Minibinder design against a Verrucomicrobiales toxin

The target is a toxin from Verrucomicrobiales, possibly a single domain of it.

Target sequence: MTFRLSHAALEDLQSIDDYTVQTWDAEQADRYLAMIWATFERIAKHPTRWRIRADLHQDCRICFSGRHAILYRLQDGAIEIARVLHDAMDFPVHASDLFQGHE

Starting binder sequence: QKSIEYLVSQFMFLIFLFMRKFRRKNGGKKEISSEEFRKLQKKALKMLRKKFPDEFEKLGSEEKLSRRLMKAAKEVAKAMGFDIFGDDDDQ

All structures and binding outcomes here are computed predictions, and none comes from an assay.

Step 1 makes the changes Q10F/M80A in binder helices 1 and 4. The starting binder, the first baseline, cannot be placed reliably on the target, so neither old residue has a known partner. Predicted binding stays flat. The variant is just as hard to place, and the baseline stands.

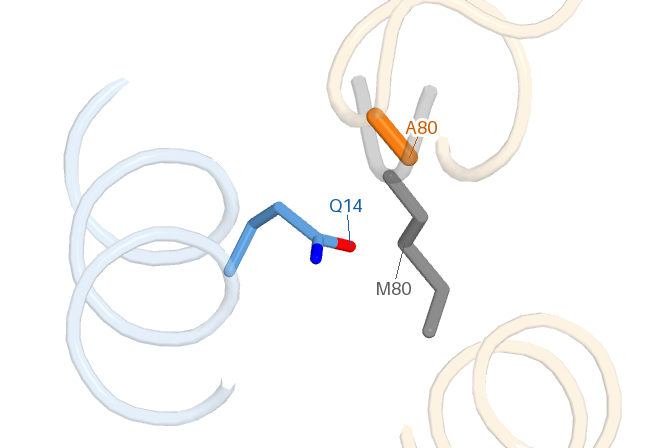
M80A near target Q14, with the old side chain gray, the new one orange and target residues blue. Each close-up shows one of several predicted models, with close polar atoms joined by dashes; the text follows the consensus of the predictions, so the two can differ.

Step 2 tries A72V in helix 4, where the alanine likewise has no known partner. The modelled grip on the target neither tightens nor loosens. The slightly bulkier side chain brings no dependable binding mode, and the change is dropped.

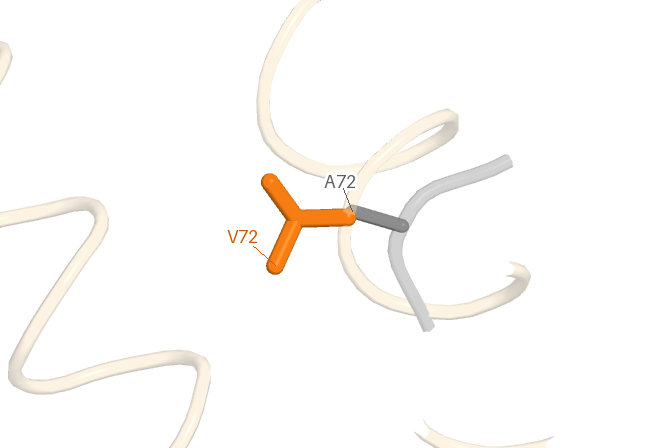
A72V, with no target residue close enough to draw.

Step 3 pairs F13K/K78V, in helices 1 and 4, again with no established contacts beforehand. The predicted affinity far exceeds that of the baseline. The binder now settles on the target, with K13 lying against target W37 and V78 grazing target H7. Lysine can rest its carbon chain on an indole ring while keeping its charge in water, which may suit this spot, but neither change is tested alone. Both carry forward into the new baseline.

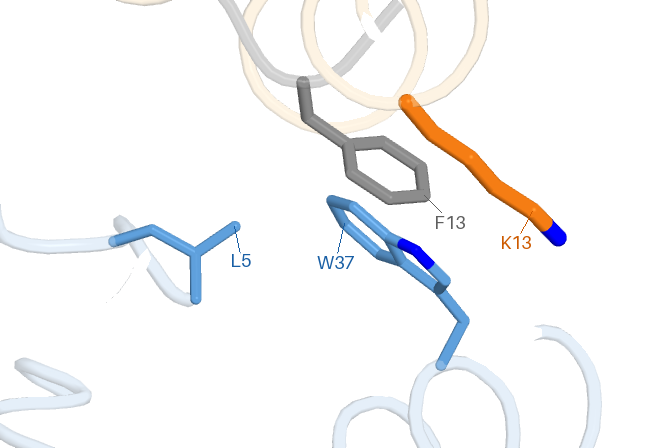
F13K beside target L5 and W37.

Step 4 is R23M/A77L. Binder R23 forms a salt bridge with target D18, while A77 has no lasting target contact. The pair is predicted to harm binding. M23 rests against target Q14, as does binder K30 now, and L77 still finds no partner. Losing the charge pair with D18 is a plausible cost, and the baseline stays.

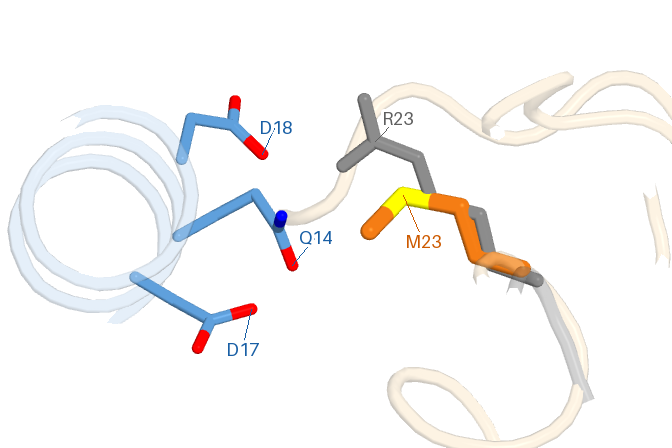
R23M among target Q14, D17 and D18.

Step 5 brings in K13L/F16L. Binder K13 lies on target W37, and F16 sits against target L13, Q14 and W37. The swap is expected to leave a far weaker binder. The variant has no reliable placement and is set aside. Leucine may be too small to replace the ring at 16, although the loss of lysine at 13 could matter as much.

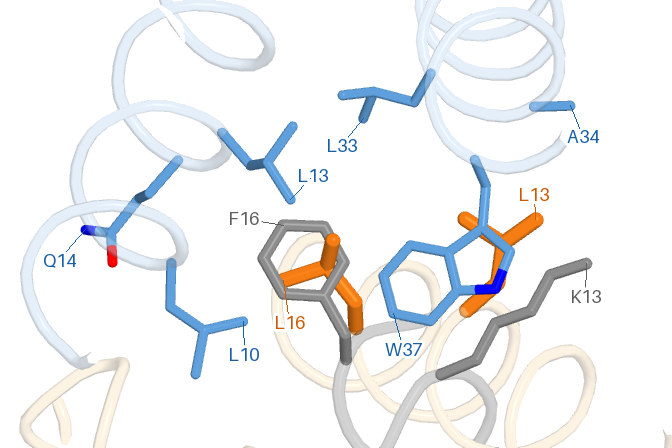
F16L and K13L with target L10, L13, Q14, L33, A34 and W37.

Step 6 tests R23K/M80N, replacing the arginine paired with target D18 and a methionine that touches target Q14. Predicted binding afterwards is greatly reduced. No dependable complex emerges, and the baseline holds. Lysine keeps the charge but lacks arginine's reach and forked hydrogen bonding, while asparagine is shorter and more polar than methionine. Either difference could be responsible.

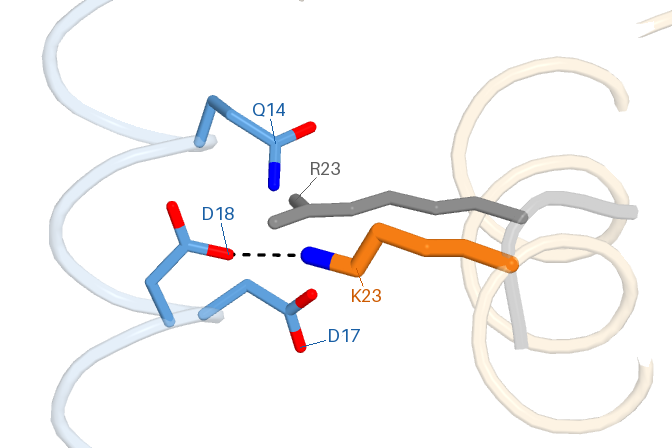
R23K near target Q14, D17 and D18.

Step 7 combines F22W/V78R. Binder F22 has no persistent partner on the target, and V78 only brushes target H7. Computed binding goes down against the baseline. R78 lies more fully against H7 and W22 stays out of the interface, but binder F16 loses target W37 and binder V76 loses target L10. The larger side chains may shift how the helices sit. Neither is kept.

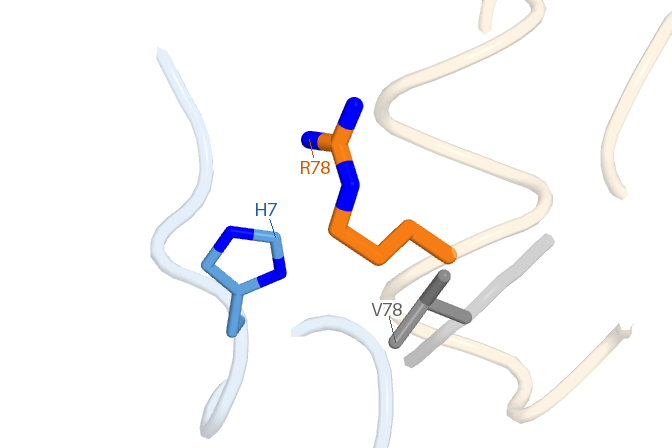
V78R next to target H7.

Step 8 makes F16T/V78L, at the ring that meets target L13, Q14 and W37 and the valine that skims target H7. The modelled grip loosens sharply. The variant cannot be placed with confidence and is discarded. As in step 5, a smaller residue at 16 accompanies the collapse, suggesting that this hydrophobic patch needs a large side chain, though both steps include a second change.

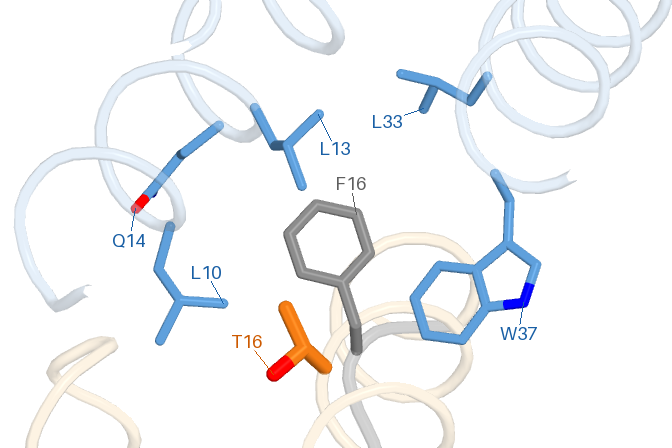
F16T facing target L10, L13, Q14, L33 and W37.

Step 9 is K13M/A79K. Binder K13 contacts target W37, and A79 nestles against target H7 and L10. The predicted affinity trails that of the baseline, which stays. M13 still lies on W37. K79 touches L10 and hydrogen bonds to the backbone of target L5, but brings its positive charge close to target R4. Binder F16 and M80 pick up contacts, while binder R24 loses its salt bridge to target D30 and V76 leaves L10. Repulsion and added bulk at 79 may both contribute.

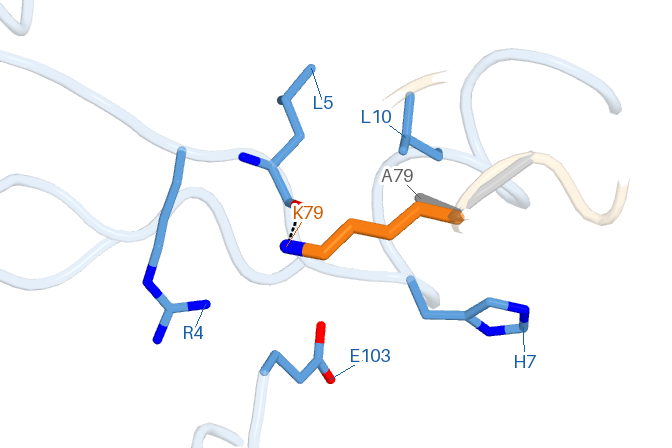
A79K with target R4, L5, H7, L10 and E103, the old binder laid onto the new pose.

Step 10 tries E5K/E75H. Binder E5 rests on target T2, and E75 makes glancing contact with target L10. The changes are predicted to be harmful. K5 remains on T2, and H75 skims target L5. Binder M12 gains target W37 and F16 gains L10, while V76 loses L10 and A79 trades its packing on target H7 for a backbone hydrogen bond. These mixed shifts offer no clear explanation, and the pair is dropped.

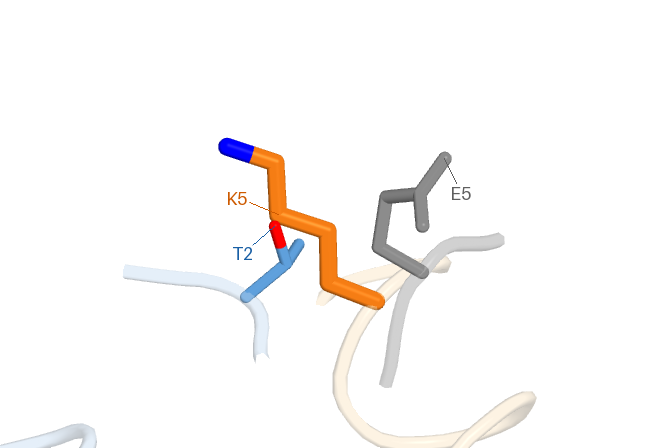
E5K beside target T2, the old binder laid onto the new pose.

Step 11 introduces E5D/A79D, at the positions touching target T2 and target H7 and L10, respectively. The result is expected to be a weaker binder. D5 keeps T2, and D79 keeps L10 while adding a salt bridge to target R4 and a backbone hydrogen bond to H7. Despite other gains, binder R24 loses its bridge to target D30, R20 leaves target L33 and V76 leaves L10. With either charge at 79 accompanying a decline, the position may simply need a small neutral residue. The baseline is retained.

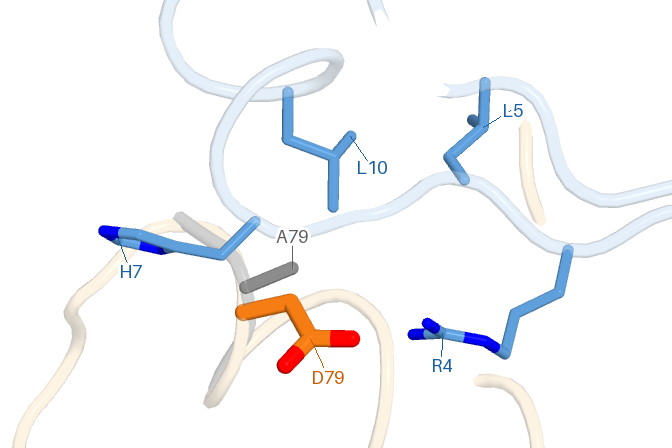
A79D with target R4, L5, H7 and L10, the old binder laid onto the new pose.

Step 12 pairs R20E/A79D. Binder R20 forms salt bridges with target D17 and D30 and lies against target L33, while A79 meets target H7 and L10. Predicted binding afterwards is much reduced. The variant has no trustworthy placement and is not kept. Since A79D still allows a complex in step 11, the likelier cause is the glutamate at 20, which would repel the target's aspartates.

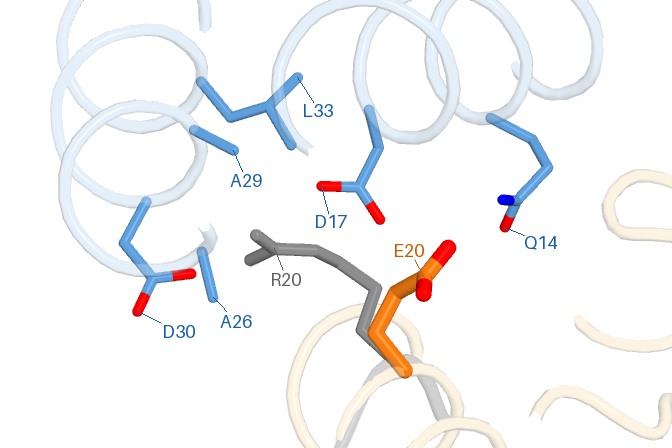
R20E with target Q14, D17, A26, A29, D30 and L33, the variant laid onto the earlier design's pose.

Step 13 makes Q10K/F16W. Binder Q10 hydrogen bonds to target E41, and F16 contacts target L13, Q14 and W37. Computed binding goes up against the baseline. K10 forms a salt bridge with E41, and W16 spans target L13, L33 and W37. Binder S9 gains a hydrogen bond to the backbone of target F3, although R20 leaves L33 and V76 leaves target L10. The charge pair and the broader ring could each help, and both enter the new baseline.

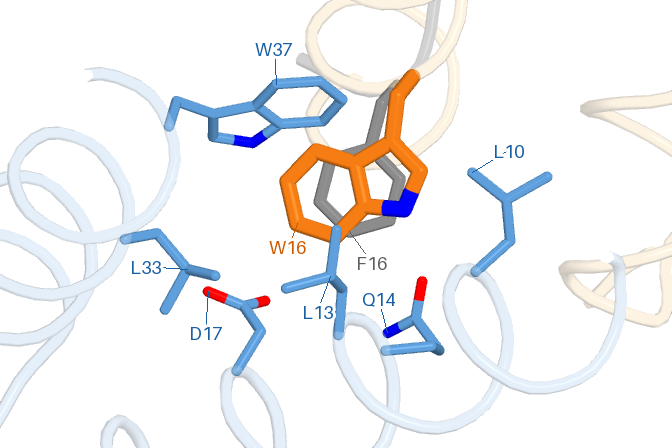
F16W among target L10, L13, Q14, D17, L33 and W37.

Step 14 is the single change M12Q in helix 1, where the methionine only brushes target R4, L5 and L10. The modelled grip tightens greatly. Q12 hydrogen bonds to the backbone of target L5 and lies against L5 and L10, and binder V76 regains L10. Glutamine is similar in length to methionine, but its amide can satisfy an exposed backbone group on the target's strand, which probably anchors the helix. This becomes the baseline.

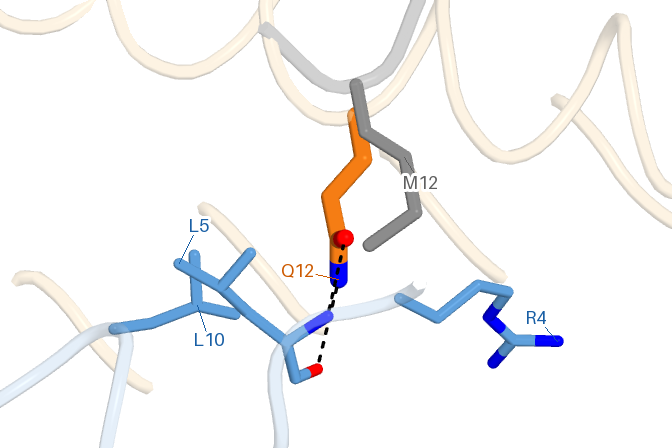
M12Q beside target R4, L5 and L10.

Step 15 tests K39Q/M80L. Binder K39, in helix 2, has no regular target partner, and M80 now just grazes target Q14. The predicted affinity falls short of the baseline's. Q39 remains uninvolved and L80 presses more firmly on Q14. Binder W16 exchanges a contact with target D17 for one with target L10, which V76 loses. The branched leucine may nudge the helices out of position, and the pair is dropped.

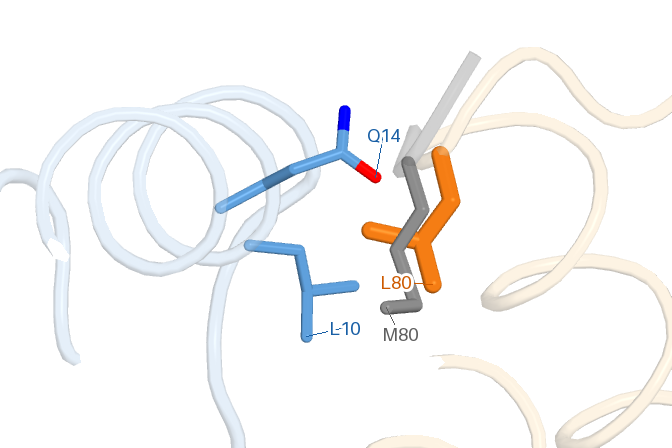
M80L near target L10 and Q14.

Step 16 tries M80F alone, replacing the same light contact with target Q14. It is predicted to be very harmful to binding. F80 lies on Q14 and makes a backbone hydrogen bond with it, and binder R20 packs against target D30 and L33. However, binder Q12 loses both its hydrogen bond to target L5 and its contact with target L10, and W16 leaves target D17. The rigid ring seems to win local contact at the expense of the Q12 anchor, so M80 stays.

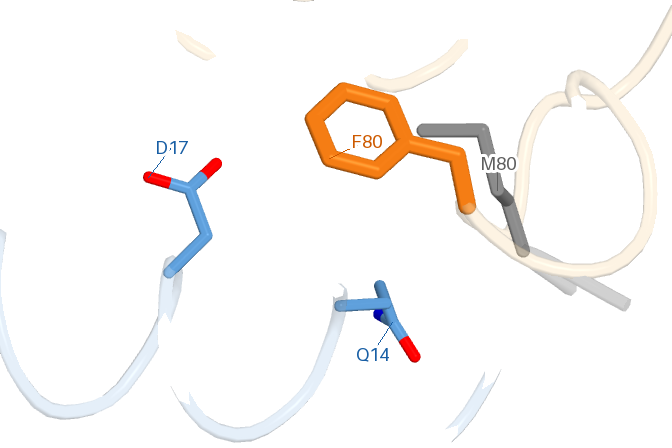
M80F near target Q14 and D17.

Step 17 combines F22W/R49K, in helices 1 and 2, where neither old residue holds a steady target contact. The swap is expected to leave a much weaker binder. The new residues also stay off the target, yet binder Q12 and V76 lose target L10 and W16 loses target D17. The effect is presumably indirect, perhaps through the binder's own packing, and neither change is kept.

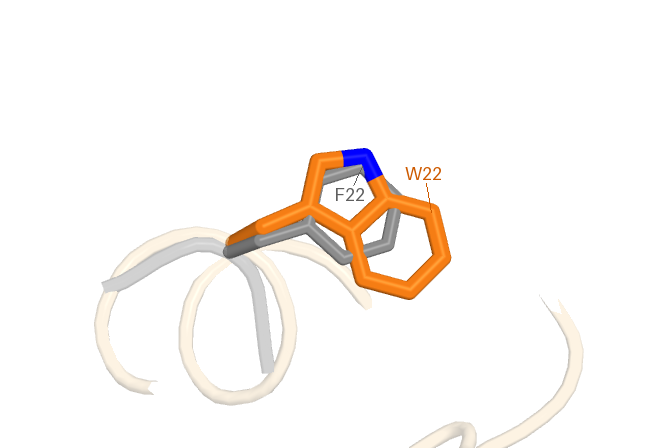
F22W, with no target residue within drawing range.

The best design overall comes from step 14 and carries Q10K/M12Q/F13K/F16W/K78V. Its interface is modelled with confidence, and its predicted binding is far better than that of the start.

Final binder sequence: QKSIEYLVSKFQKLIWLFMRKFRRKNGGKKEISSEEFRKLQKKALKMLRKKFPDEFEKLGSEEKLSRRLMKAAKEVAVAMGFDIFGDDDDQ

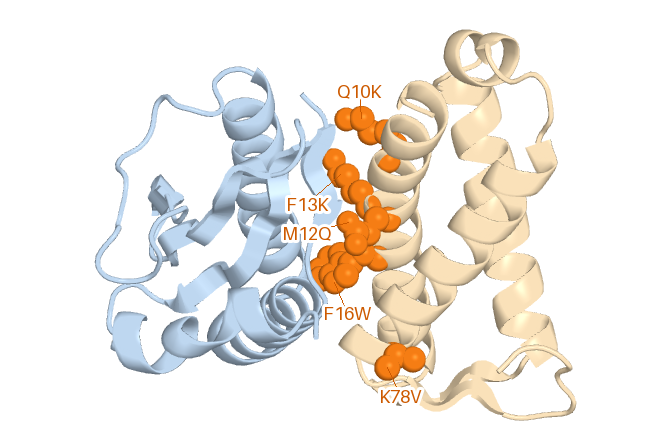
The final complex, with the target pale blue, the binder pale orange and side chains that differ from the start as orange spheres.

For this target, the predictions favor an interface carried mainly by binder helix 1. Glutamine at 12, the only improvement isolated by a single change, bonds to the backbone of target L5, with binder S9 and V8 meeting target F3 and R4 nearby. A large aromatic at 16 covers target L13, L33 and W37, with lysine at 13 alongside W37. Positive side chains meet the target's acids: lysine at 10 for E41, arginines at 20 and 24 for D17 and D30, and arginine at 23 for D18. On helix 4, small hydrophobic residues at 76 and 79 suit target L10, with 79 also touching target H7.

The predictions argue against a ring at 80 and, from paired changes only, against shrinking 16, making 20 acidic, replacing the arginine at 23, charging 79 or putting tryptophan at 22. A new local contact is not favored when it costs the Q12 hydrogen bond or the salt bridges along helix 1.